Engineer: A tyrosine on one strand of the target sits where loops from both antibody chains meet. The target is the WSC domain of a polycystin-1-related protein from Acropora millepora, and the binder is an Fv.

Target sequence: VPWLVGCYRYDFDSSIEVSYHLDHAEPFSCVRLCASNESFRYAAVKNGRSCLCLARVEEKNRLNSSFCDVSCSEEMVNFTCGGKNVASVYSTA

Starting design: VH: EVQLVQSGAEVKKPGSSVKVSCKASGGTFSKMDLSWVRQAPGQGLEWMGGIILVLDLTNYAQKFQGRVTITADESTSTAYMELSSLRSEDTAVYYCARINMSKGRLLDSWGQGTLVTVSS VL: NFMLTQPHSVSESPGKTVTISCTRSSGSIGSNYVYWYQQRPGSAPTTVIYRNTNRASGVPDRFSGSIDSSSNSASLTISGLKTEDEADYYCQSFDEETNYHVFGGGTKLTVL

The two are predicted to dock like this:
């Protein structure tokens, strides 16, 4: 089960390594993708469909969870998939 | 280091299909992100599609949608690209290549290429 | 969704500097990283530059990559040209909307 770390401002520094568009971007698939490379400790979901694999996150970019108000498409309630210019960040651990 | 070894050259007739293999070594196959890229004689590189093995997720360029199928066999660490309804303009060298996610979307390991000639 | 346009050919004398452009048709060149490959006849492409400016292992420092927002382009610059630099060069980027790899049309570099 994906572990939510928090809601972060999308503007990550040079720590953004890989991004993918997933038809049904949901935390499970994003975490599996990013966990395939040991260097990525975090999986961020934005716009309900984009998956970003991150080596680290910056705590200065953490926002109130209410900013991550986009539901994951066609997936379980209780998960969020980002918001306007923000991402829902999950742990790959 | 990841190495990709492809099947040998093929000569095909119009209307037939070809299936090119790409055997990977030097990495964990089930975690690979592989792409297929072709190059017609004297022409540039053209991305055809790819497979993200950890998700079993394929994506095909619009031009090839409906004619290309990319599959993988984890037991043999081999990916396959099948192109159907071949025409003369499909004559090309077909490459498989691995995405190195640590370097973004870099295609950093390439197979040696497989020449497919479609002639009547 | 976007295309990458390169000049068909460029040429320059040994010892001189050449720049190969890669112009993006829509959206910002800065939205997605640009990668550069070298290809010699009969061989698979090899990496020159990744993520706009990073040289691949073994690539001489006379090769450099850059981004120019005003012209919406990336450039590969080769200084101190050597005859061994004669090859085809491709830029490539990744379209996050489609998950497509987009290649430029390629540039034949001739060293005269």
């Amino acid at each position: 089960v994906p572990w939510l770390v928090g809601c972060y401002r999308y503007d990550f520094d040079s720590s953004i390594e890989v991004s993918y568009h997933l038809d049904h971007a949901e935390p499970f698939s994003c975490v599996r993708l990013c966990a395939s490379n040991e260097s990525f400790r975090y999986a961020a979901v934005k716009n309900g469909r984009s998956c970003l694999c991150l080596a680290r996150v910056e705590e200065k970019n953490r926002l109130n969870s209410s900013f991550c108000d986009v539901s994951c498409s066609e997936e379980m309630v209780n998960f969020t998939c980002g918001g306007k210019n923000v991402a829902s960040v999950y742990s790959t651990a | 280091e990841v190495q990709l070894v492809q099947s040998g050259a093929e000569v095909k007739k119009p209307g037939s299909s070809v299936k090119v293999s790409c055997k990977a070594s030097g990495g964990t196959f089930s975690k690979m992100d592989l792409s297929w890229v072709r190059q017609a004689p004297g022409q540039g590189l053209e991305w055809m599609g790819g497979i993200i093995l950890v998700l079993d997720l394929t994506n095909y360029a619009q031009k090839f949608q409906g004619r290309v199928t990319i599959t993988a066999d984890e037991s043999t660490s081999t990916a396959y690209m099948e192109l159907s309804s071949l025409r003369s303009e499909d004559t090309a060298v077909y490459y498989c290549a691995r995405i190195n996610m640590s370097k973004g979307r870099l295609l950093d390991s390439w197979g040696q290429g497989t020449l497919v000639t479609v002639s009547s | 969704n976007f295309m990458l346009t390169q000049p068909h050919s460029v040429s320059e004398s040994p010892g001189k500097t050449v720049t190969i452009s890669c112009t993006r048709s829509s959206g910002s060149i800065g939205s997605n990283y640009v990668y550069w490959y070298q290809q010699r006849p009969g061989s698979a492409p090899t990496t020159v530059i990744y993520r706009n400016t990073n040289r691949a292992s073994g690539v001489p420092d006379r090769f450099s990559g850059s981004i120019d927002s005003s012209s919406n382009s990336a450039s590969l610059t080769i200084s101190g040209l050597k005859t061994e630099d004669e090859a085809d060069y491709y830029c490539q980027s990744f379209d996050e909307e489609t998950n497509y790899h987009v290649f430029g049309g390629g540039t034949k570099l001739t060293v005269l």

How does the interface look?

Analyst: Structures and outcomes alike come from computation, with no assay behind them. HC and LC mark the binder's heavy and light chains, each numbered sequentially. HC Ile52, HC Arg105 and LC Asn99 surround that tyrosine, target Tyr20. CDR-H2 rests on the target helix carrying Arg32 and Leu33, while HC Met101 reaches between helix and strand.

Engineer: What does HC R105G do in CDR-H3?

Analyst: It is predicted to destabilize the complex. The arginine lies against target Tyr20, whereas glycine only grazes target Glu17 and Val18. HC Ile52 and LC Asn99 lose the tyrosine too, so removing the side chain probably leaves the ring poorly covered, despite a new contact from HC Asp33.

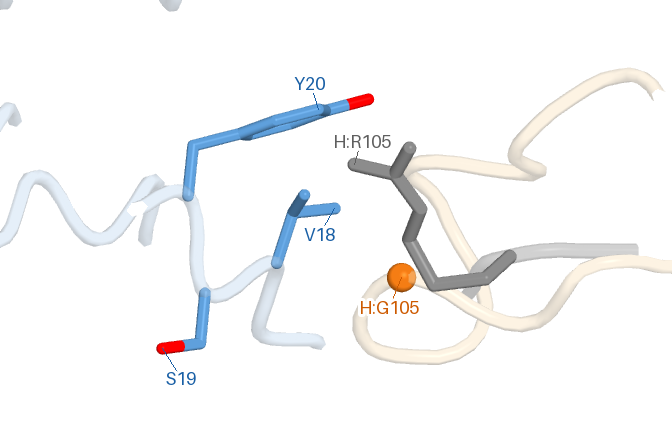
HC R105G, with the old residue in gray, the new in orange, and target Val18, Ser19 and Tyr20 in blue. Only one of the repeated predictions is pictured each time, with dashes for its possible hydrogen bonds; a bond that most other predictions lack is treated as absent in the text.

Engineer: And HC K31H/G104Y, in CDR-H1 and CDR-H3?

Analyst: That pair is expected to hurt. HC His31 stays on target Ser36 and adds a hydrogen bond to its backbone. HC Tyr104 bonds to the target backbone from Ser14 to Glu17, a stretch the glycine hardly reaches. These added contacts don't explain the loss.

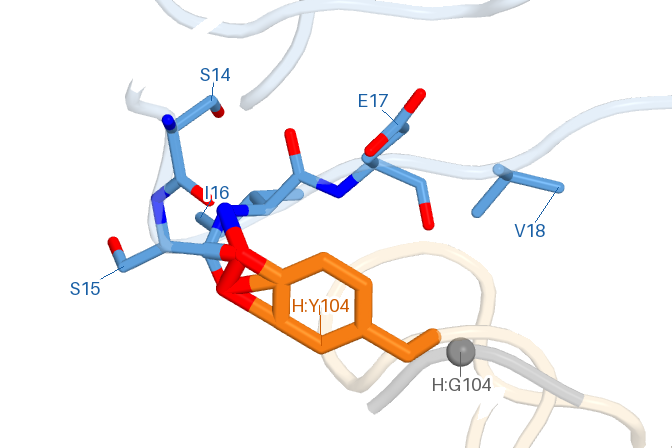
HC G104Y beside target Ser14 through Val18.

Engineer: What about LC R51K, in CDR-L2?

Analyst: It is predicted to be harmless, with no gain. The arginine skims target Ile16 and Glu17, while lysine forms a salt bridge with that glutamate. Hydrogen bonds to target Asn37 and Ser19 disappear elsewhere, which may offset it.

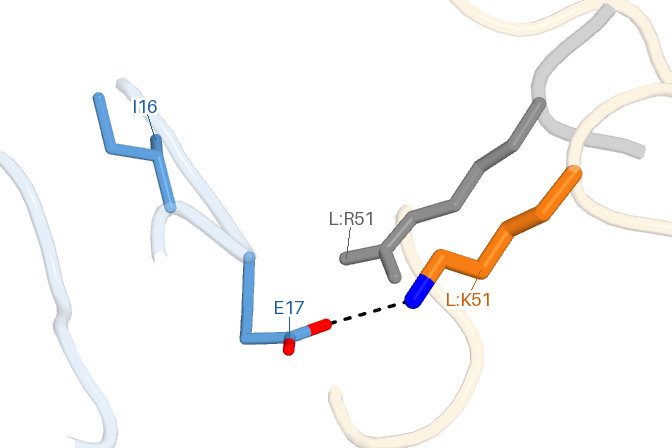
LC R51K near target Ile16 and Glu17.

Engineer: Suppose HC D33M in CDR-H1 comes with LC N99W in CDR-L3.

Analyst: The combination is expected to neither help nor hurt. HC Met33 reaches target His21, where aspartate has no steady contact. LC Trp99 lies along target His21 to Asp23, and its backbone partner is Leu22 in place of the asparagine's His21. The pose shifts, apparently trading one set of contacts for a comparable one.

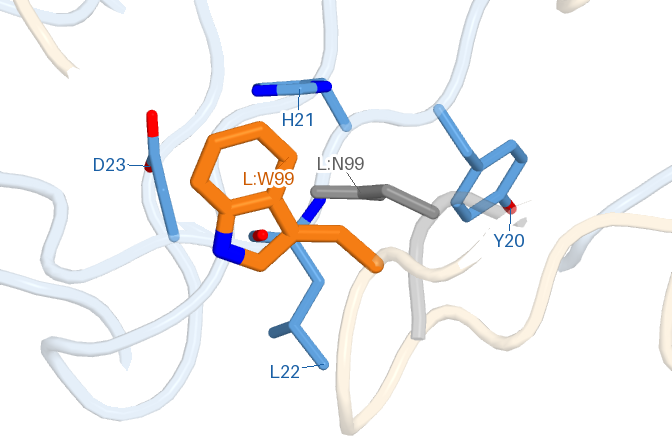
LC N99W with target Tyr20 through Asp23.

Engineer: How does LC N99H fare alone?

Analyst: It is predicted to be very harmful. Asparagine touches target Tyr20 and His21 and bonds to the latter's backbone. With histidine there is no reliable pose, so contacts can't supply a reason. The start remains the best design so far.

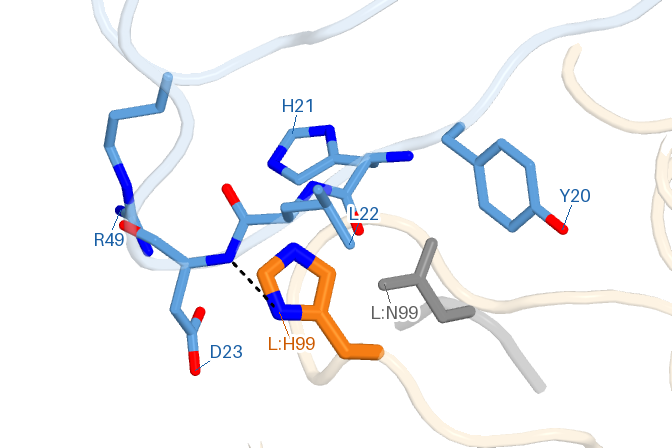
LC N99H with target Tyr20 through Asp23, and Arg49.

Engineer: What happens with HC I99V/R105H, both in CDR-H3?

Analyst: They are predicted to stabilize the complex greatly, and both carry forward. HC His105 keeps the arginine's contact with target Tyr20, adds Val18, and hydrogen-bonds to the Ser19 backbone. HC Val99 just brushes the tyrosine, where isoleucine makes no steady contact. A compact polar ring plausibly suits this strand, though neither edit is isolated.

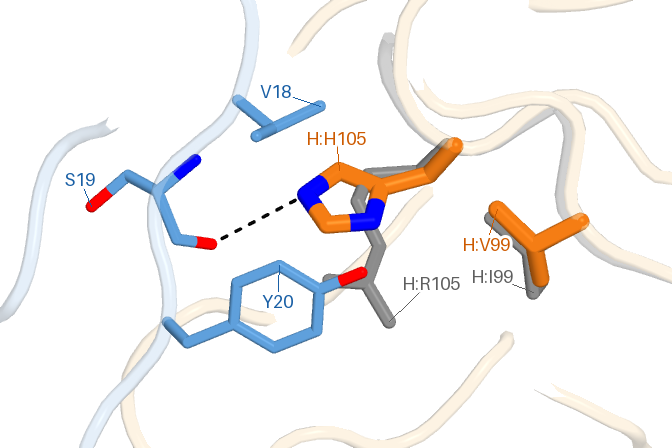
HC I99V/R105H against target Val18, Ser19 and Tyr20.

Engineer: On that background, what of LC Y33S/E96D, in CDR-L1 and CDR-L3?

Analyst: This is expected to help slightly, and it becomes the best design so far. Like the glutamate, LC Asp96 rests on target Ser19, but it also hydrogen-bonds to it and pairs backbone to backbone with target His21. The shorter side chain may let the loop sit closer. Neither residue at LC position 33 has a steady contact, although an indirect contribution is possible.

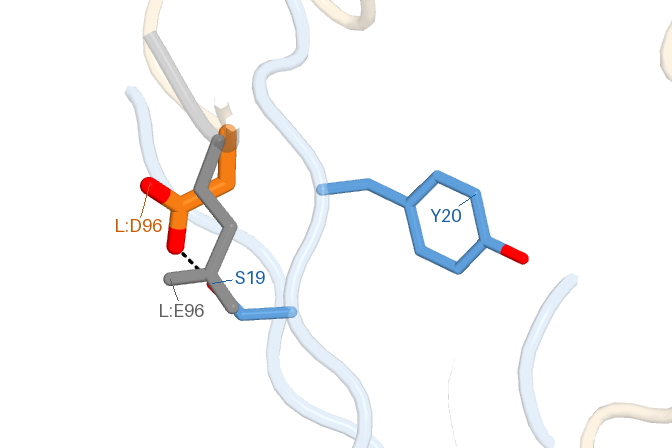
LC E96D beside target Ser19 and Tyr20.

Engineer: Then LC S31G/D96E, in the same loops?

Analyst: Those edits are predicted to be harmful. LC Glu96 still touches target Ser19 but gives up the bonds to Ser19 and His21. LC position 31 only exchanges a glancing contact with target Phe12 for one with Asp13. That fits a preference for the shorter acid, though glycine could also loosen CDR-L1.

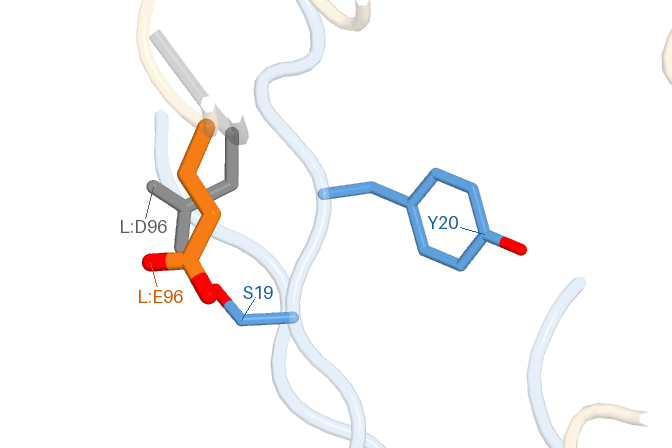
LC D96E beside target Ser19 and Tyr20.

Engineer: How about HC N100D in CDR-H3 with LC S33A?

Analyst: They are predicted to be harmless, but aren't kept. Neither original residue holds the target steadily. HC Asp100 now grazes target Asn37 and LC Ala33 meets target Ser14, loop contacts that seem to count for little.

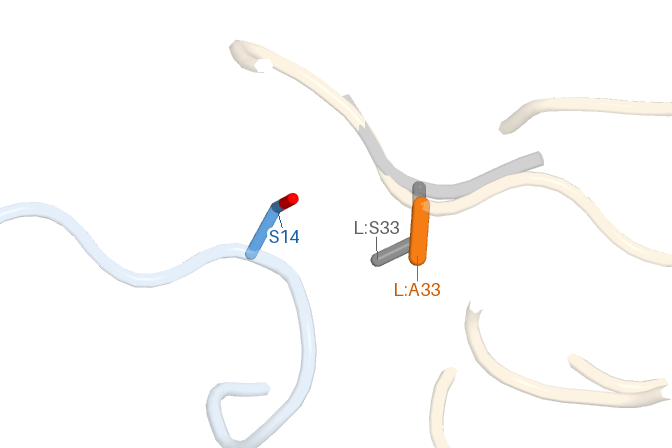
LC S33A and target Ser14.

Engineer: And HC L106A, also in CDR-H3, with LC S33M?

Analyst: The predicted stability is about unchanged, and these aren't kept either. Neither position engages the target steadily before or after, which may explain the tolerance. A salt bridge appears between LC Arg51 and target Glu17 without a net benefit.

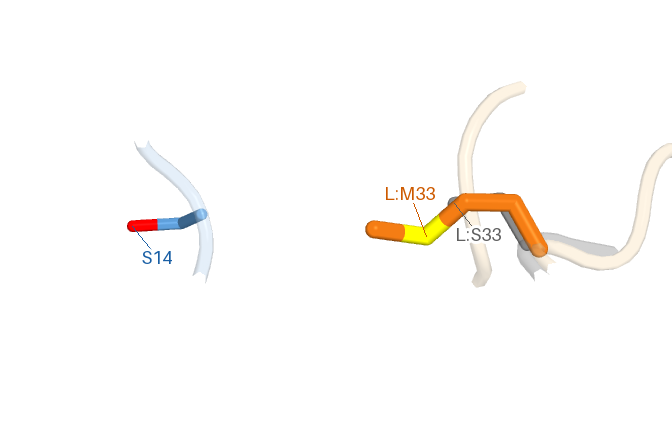
LC S33M and target Ser14.

Engineer: What does HC K103R/H105F do to CDR-H3?

Analyst: It is expected to hurt. HC Phe105 covers target Val18 and Tyr20 as histidine does, but its ring can't hydrogen-bond to the Ser19 backbone. HC position 103 has no steady contact either way. The larger, nonpolar ring may fit less well, though the arginine could share the blame.

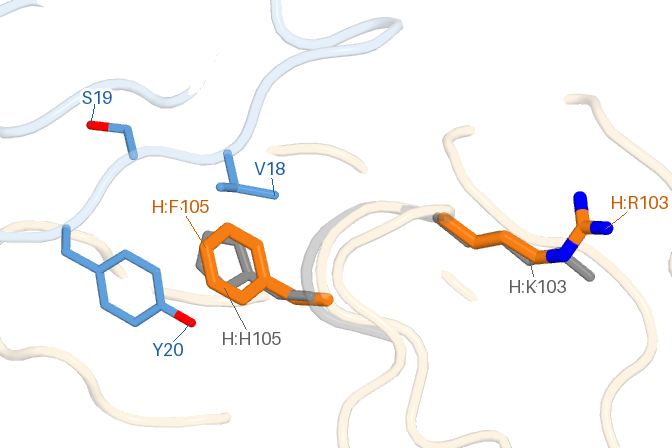
HC K103R/H105F with target Val18, Ser19 and Tyr20.

Engineer: Back in CDR-H1, what about HC K31Y?

Analyst: Tyrosine there is predicted to destabilize the complex. It leans on target Ser36 just as lysine does, while the backbone hydrogen bond from HC Val54 to target Arg32 is lost. A ring here may disturb how the binder sits on the helix, consistent with the earlier design containing HC His31.

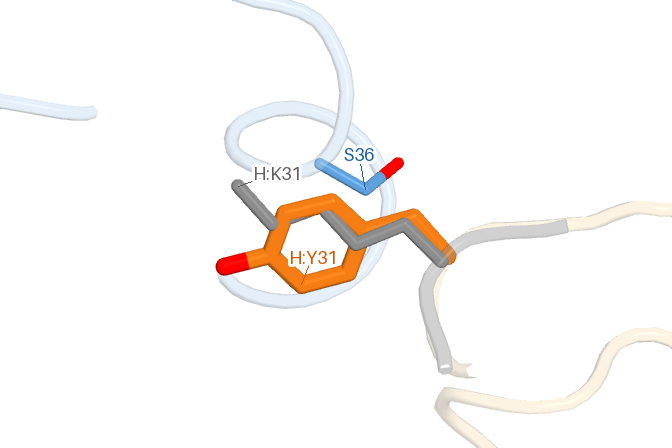
HC K31Y at target Ser36.

Engineer: And HC D33I, in the same loop?

Analyst: It is predicted to be slightly helpful, and joins the best design so far. In this background the aspartate hydrogen-bonds to target Tyr20, and isoleucine replaces that bond with nonpolar packing. HC Met101 also reaches target Cys53, and HC Ser102 bonds to target Asn37 and Ser39. Covering the aromatic ring seems worth a little more than offering it a charged partner.

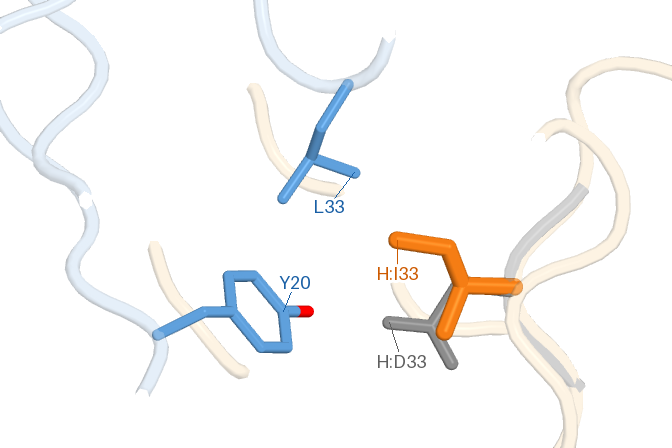
HC D33I with target Tyr20 and Leu33.

Engineer: What follows from HC H105L with LC R51V?

Analyst: Together they are expected to hurt a little. HC Leu105 retains target Val18 and Tyr20 but loses the Ser19 backbone bond. LC Arg51, here bonded to the backbone of target Ser15, becomes a valine that scarcely reaches target Ile16. Either change could account for the cost.

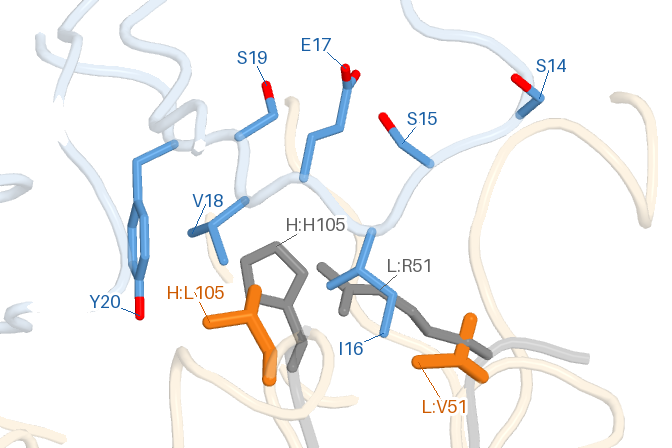
HC H105L and LC R51V along target Ser14 through Tyr20.

Engineer: Within CDR-L3, how does LC F94R/D96E do?

Analyst: This design is predicted to destabilize the complex. LC Arg94 keeps the phenylalanine's contact with target Tyr20 and adds a bond to the Ser19 backbone. LC Glu96 bonds to target Ser19 but loses its packing there and the His21 backbone pairing. Glutamate again accompanies a loss, though placing a charge beside the tyrosine may also cost something.

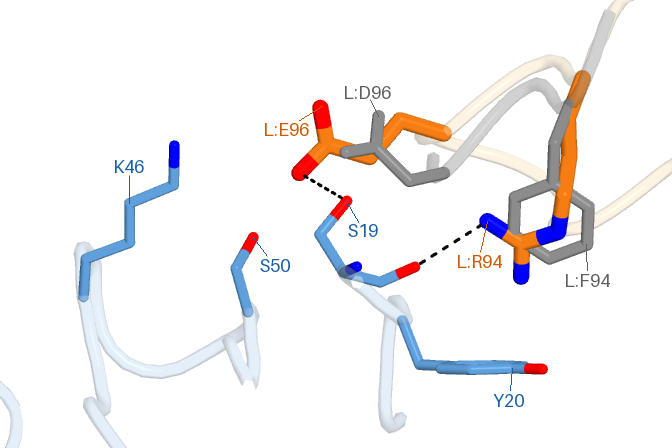
LC F94R/D96E with target Ser19, Tyr20, Lys46 and Ser50.

Engineer: What about HC I33D with LC E97N in CDR-L3?

Analyst: That is predicted to be mildly harmful. HC Asp33 returns from packing against target Tyr20 to hydrogen-bonding with it, and HC Met101 loses target Leu33 and Cys53. LC position 97 only skims target His21 in either form. The result agrees with a modest preference for HC Ile33.

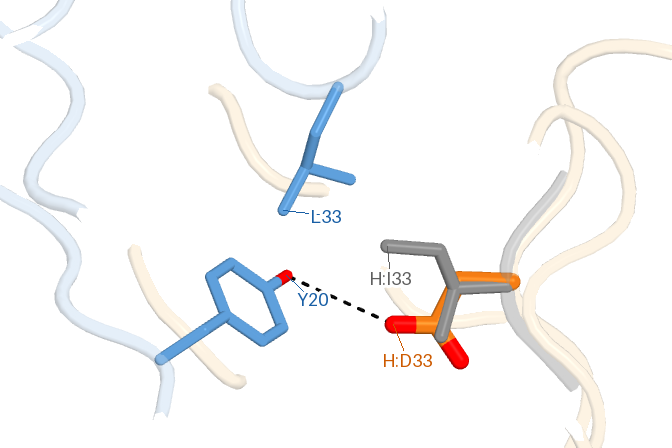
HC I33D with target Tyr20 and Leu33.

Engineer: And HC H105I with LC D96N?

Analyst: The pair is predicted to be harmless, though it isn't carried forward. HC Ile105 still covers target Val18 and Tyr20, and LC Asn96 still bonds to target Ser19. Their predecessors' bonds to the target backbone at Ser19 and His21 are gone, so neither appears indispensable. New contacts from LC Ser33 and LC Arg51 to target Glu17 may compensate.

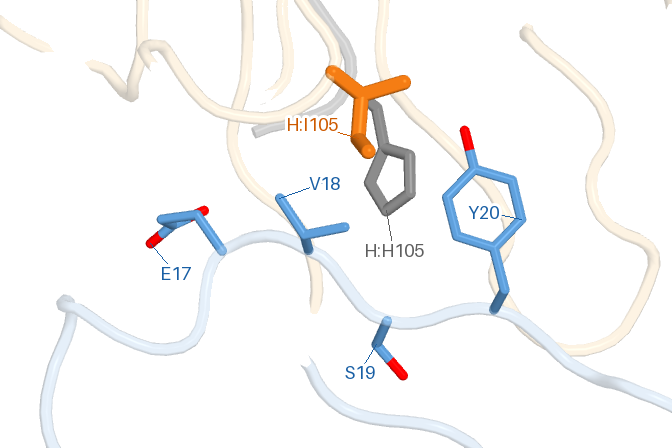
HC H105I beside target Glu17 through Tyr20.

Engineer: What does LC N99M do?

Analyst: It is expected to hurt slightly. Methionine lies against target His21 and Leu22 but lacks the asparagine's bond to the His21 backbone. Extra packing seems not quite to replace it; the tolerated tryptophan design has a substitute backbone bond.

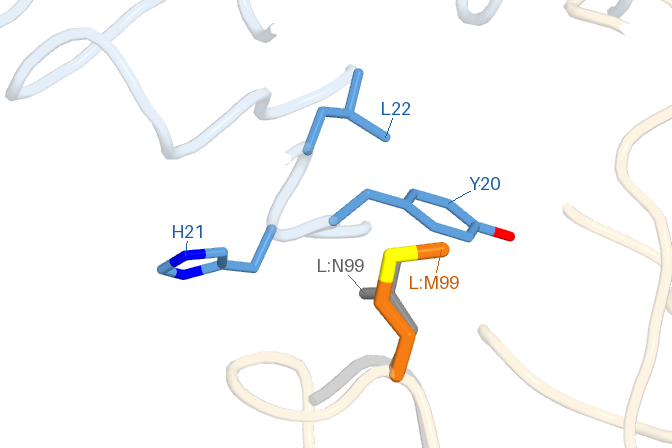
LC N99M with target Tyr20, His21 and Leu22.

Engineer: How about HC M101N in CDR-H3 with LC F94L?

Analyst: These are predicted to be harmful. HC Met101 nestles among target Val18, Leu33, Phe40 and Cys53; asparagine keeps only Phe40 of those, while bonding to target Tyr20 and Asn37. LC Leu94 loses the phenylalanine's hold on the tyrosine. Polar bonds probably repay the lost hydrophobic contact poorly, but the edits' shares can't be separated.

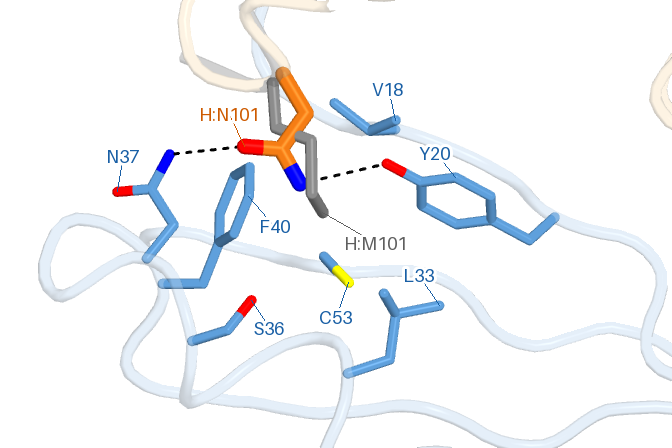
HC M101N among target Val18, Tyr20, Leu33, Asn37, Phe40 and Cys53.

Engineer: Which design is best overall?

Analyst: The one carrying HC D33I/I99V/R105H and LC Y33S/E96D. Its complex is predicted to be far more stable than the starting one, with a confidently modelled interface.

Its sequence: VH: EVQLVQSGAEVKKPGSSVKVSCKASGGTFSKMILSWVRQAPGQGLEWMGGIILVLDLTNYAQKFQGRVTITADESTSTAYMELSSLRSEDTAVYYCARVNMSKGHLLDSWGQGTLVTVSS VL: NFMLTQPHSVSESPGKTVTISCTRSSGSIGSNSVYWYQQRPGSAPTTVIYRNTNRASGVPDRFSGSIDSSSNSASLTISGLKTEDEADYYCQSFDDETNYHVFGGGTKLTVL

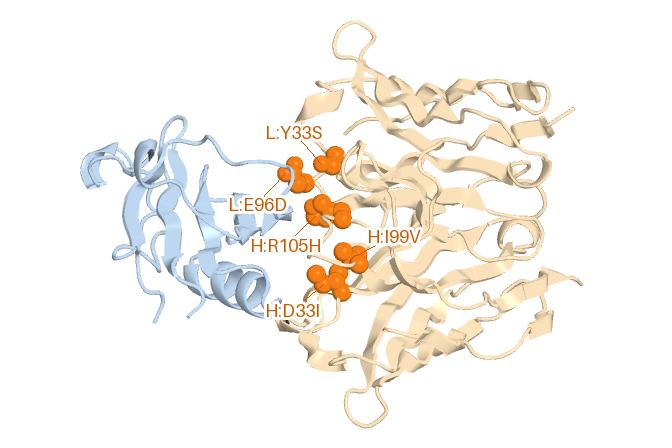
The whole final complex, with the target pale blue, the binder pale orange, and side chains that differ from the start as orange spheres.

Engineer: So what does this target want from a binder?

Analyst: The predictions favor enclosing target Tyr20 with uncharged side chains: HC Ile33, HC Ile52, HC His105 and LC Phe94. HC position 105 should cover target Val18 too. Histidine does so while bonding to the strand, and isoleucine is tolerated alongside LC Asn96.

Along that strand, they favor short polar residues, LC Asp96 and LC Asn99, to bond with target Ser19 and the His21 backbone. Toward the helix, they favor nonpolar HC Met101 in the hydrophobic patch, with HC Val54 and HC Leu55 on the helix and HC Ser102 bonding to the loop beyond it.

From single edits, they disfavor glycine at HC 105, tyrosine at HC 31, and histidine or, mildly, methionine at LC 99. Paired edits argue less directly against glutamate at LC 96, phenylalanine at HC 105, and replacing HC Met101 or LC Phe94. Extra contacts with the target loop from Ser14 to Glu17 bring no predicted gain in these designs.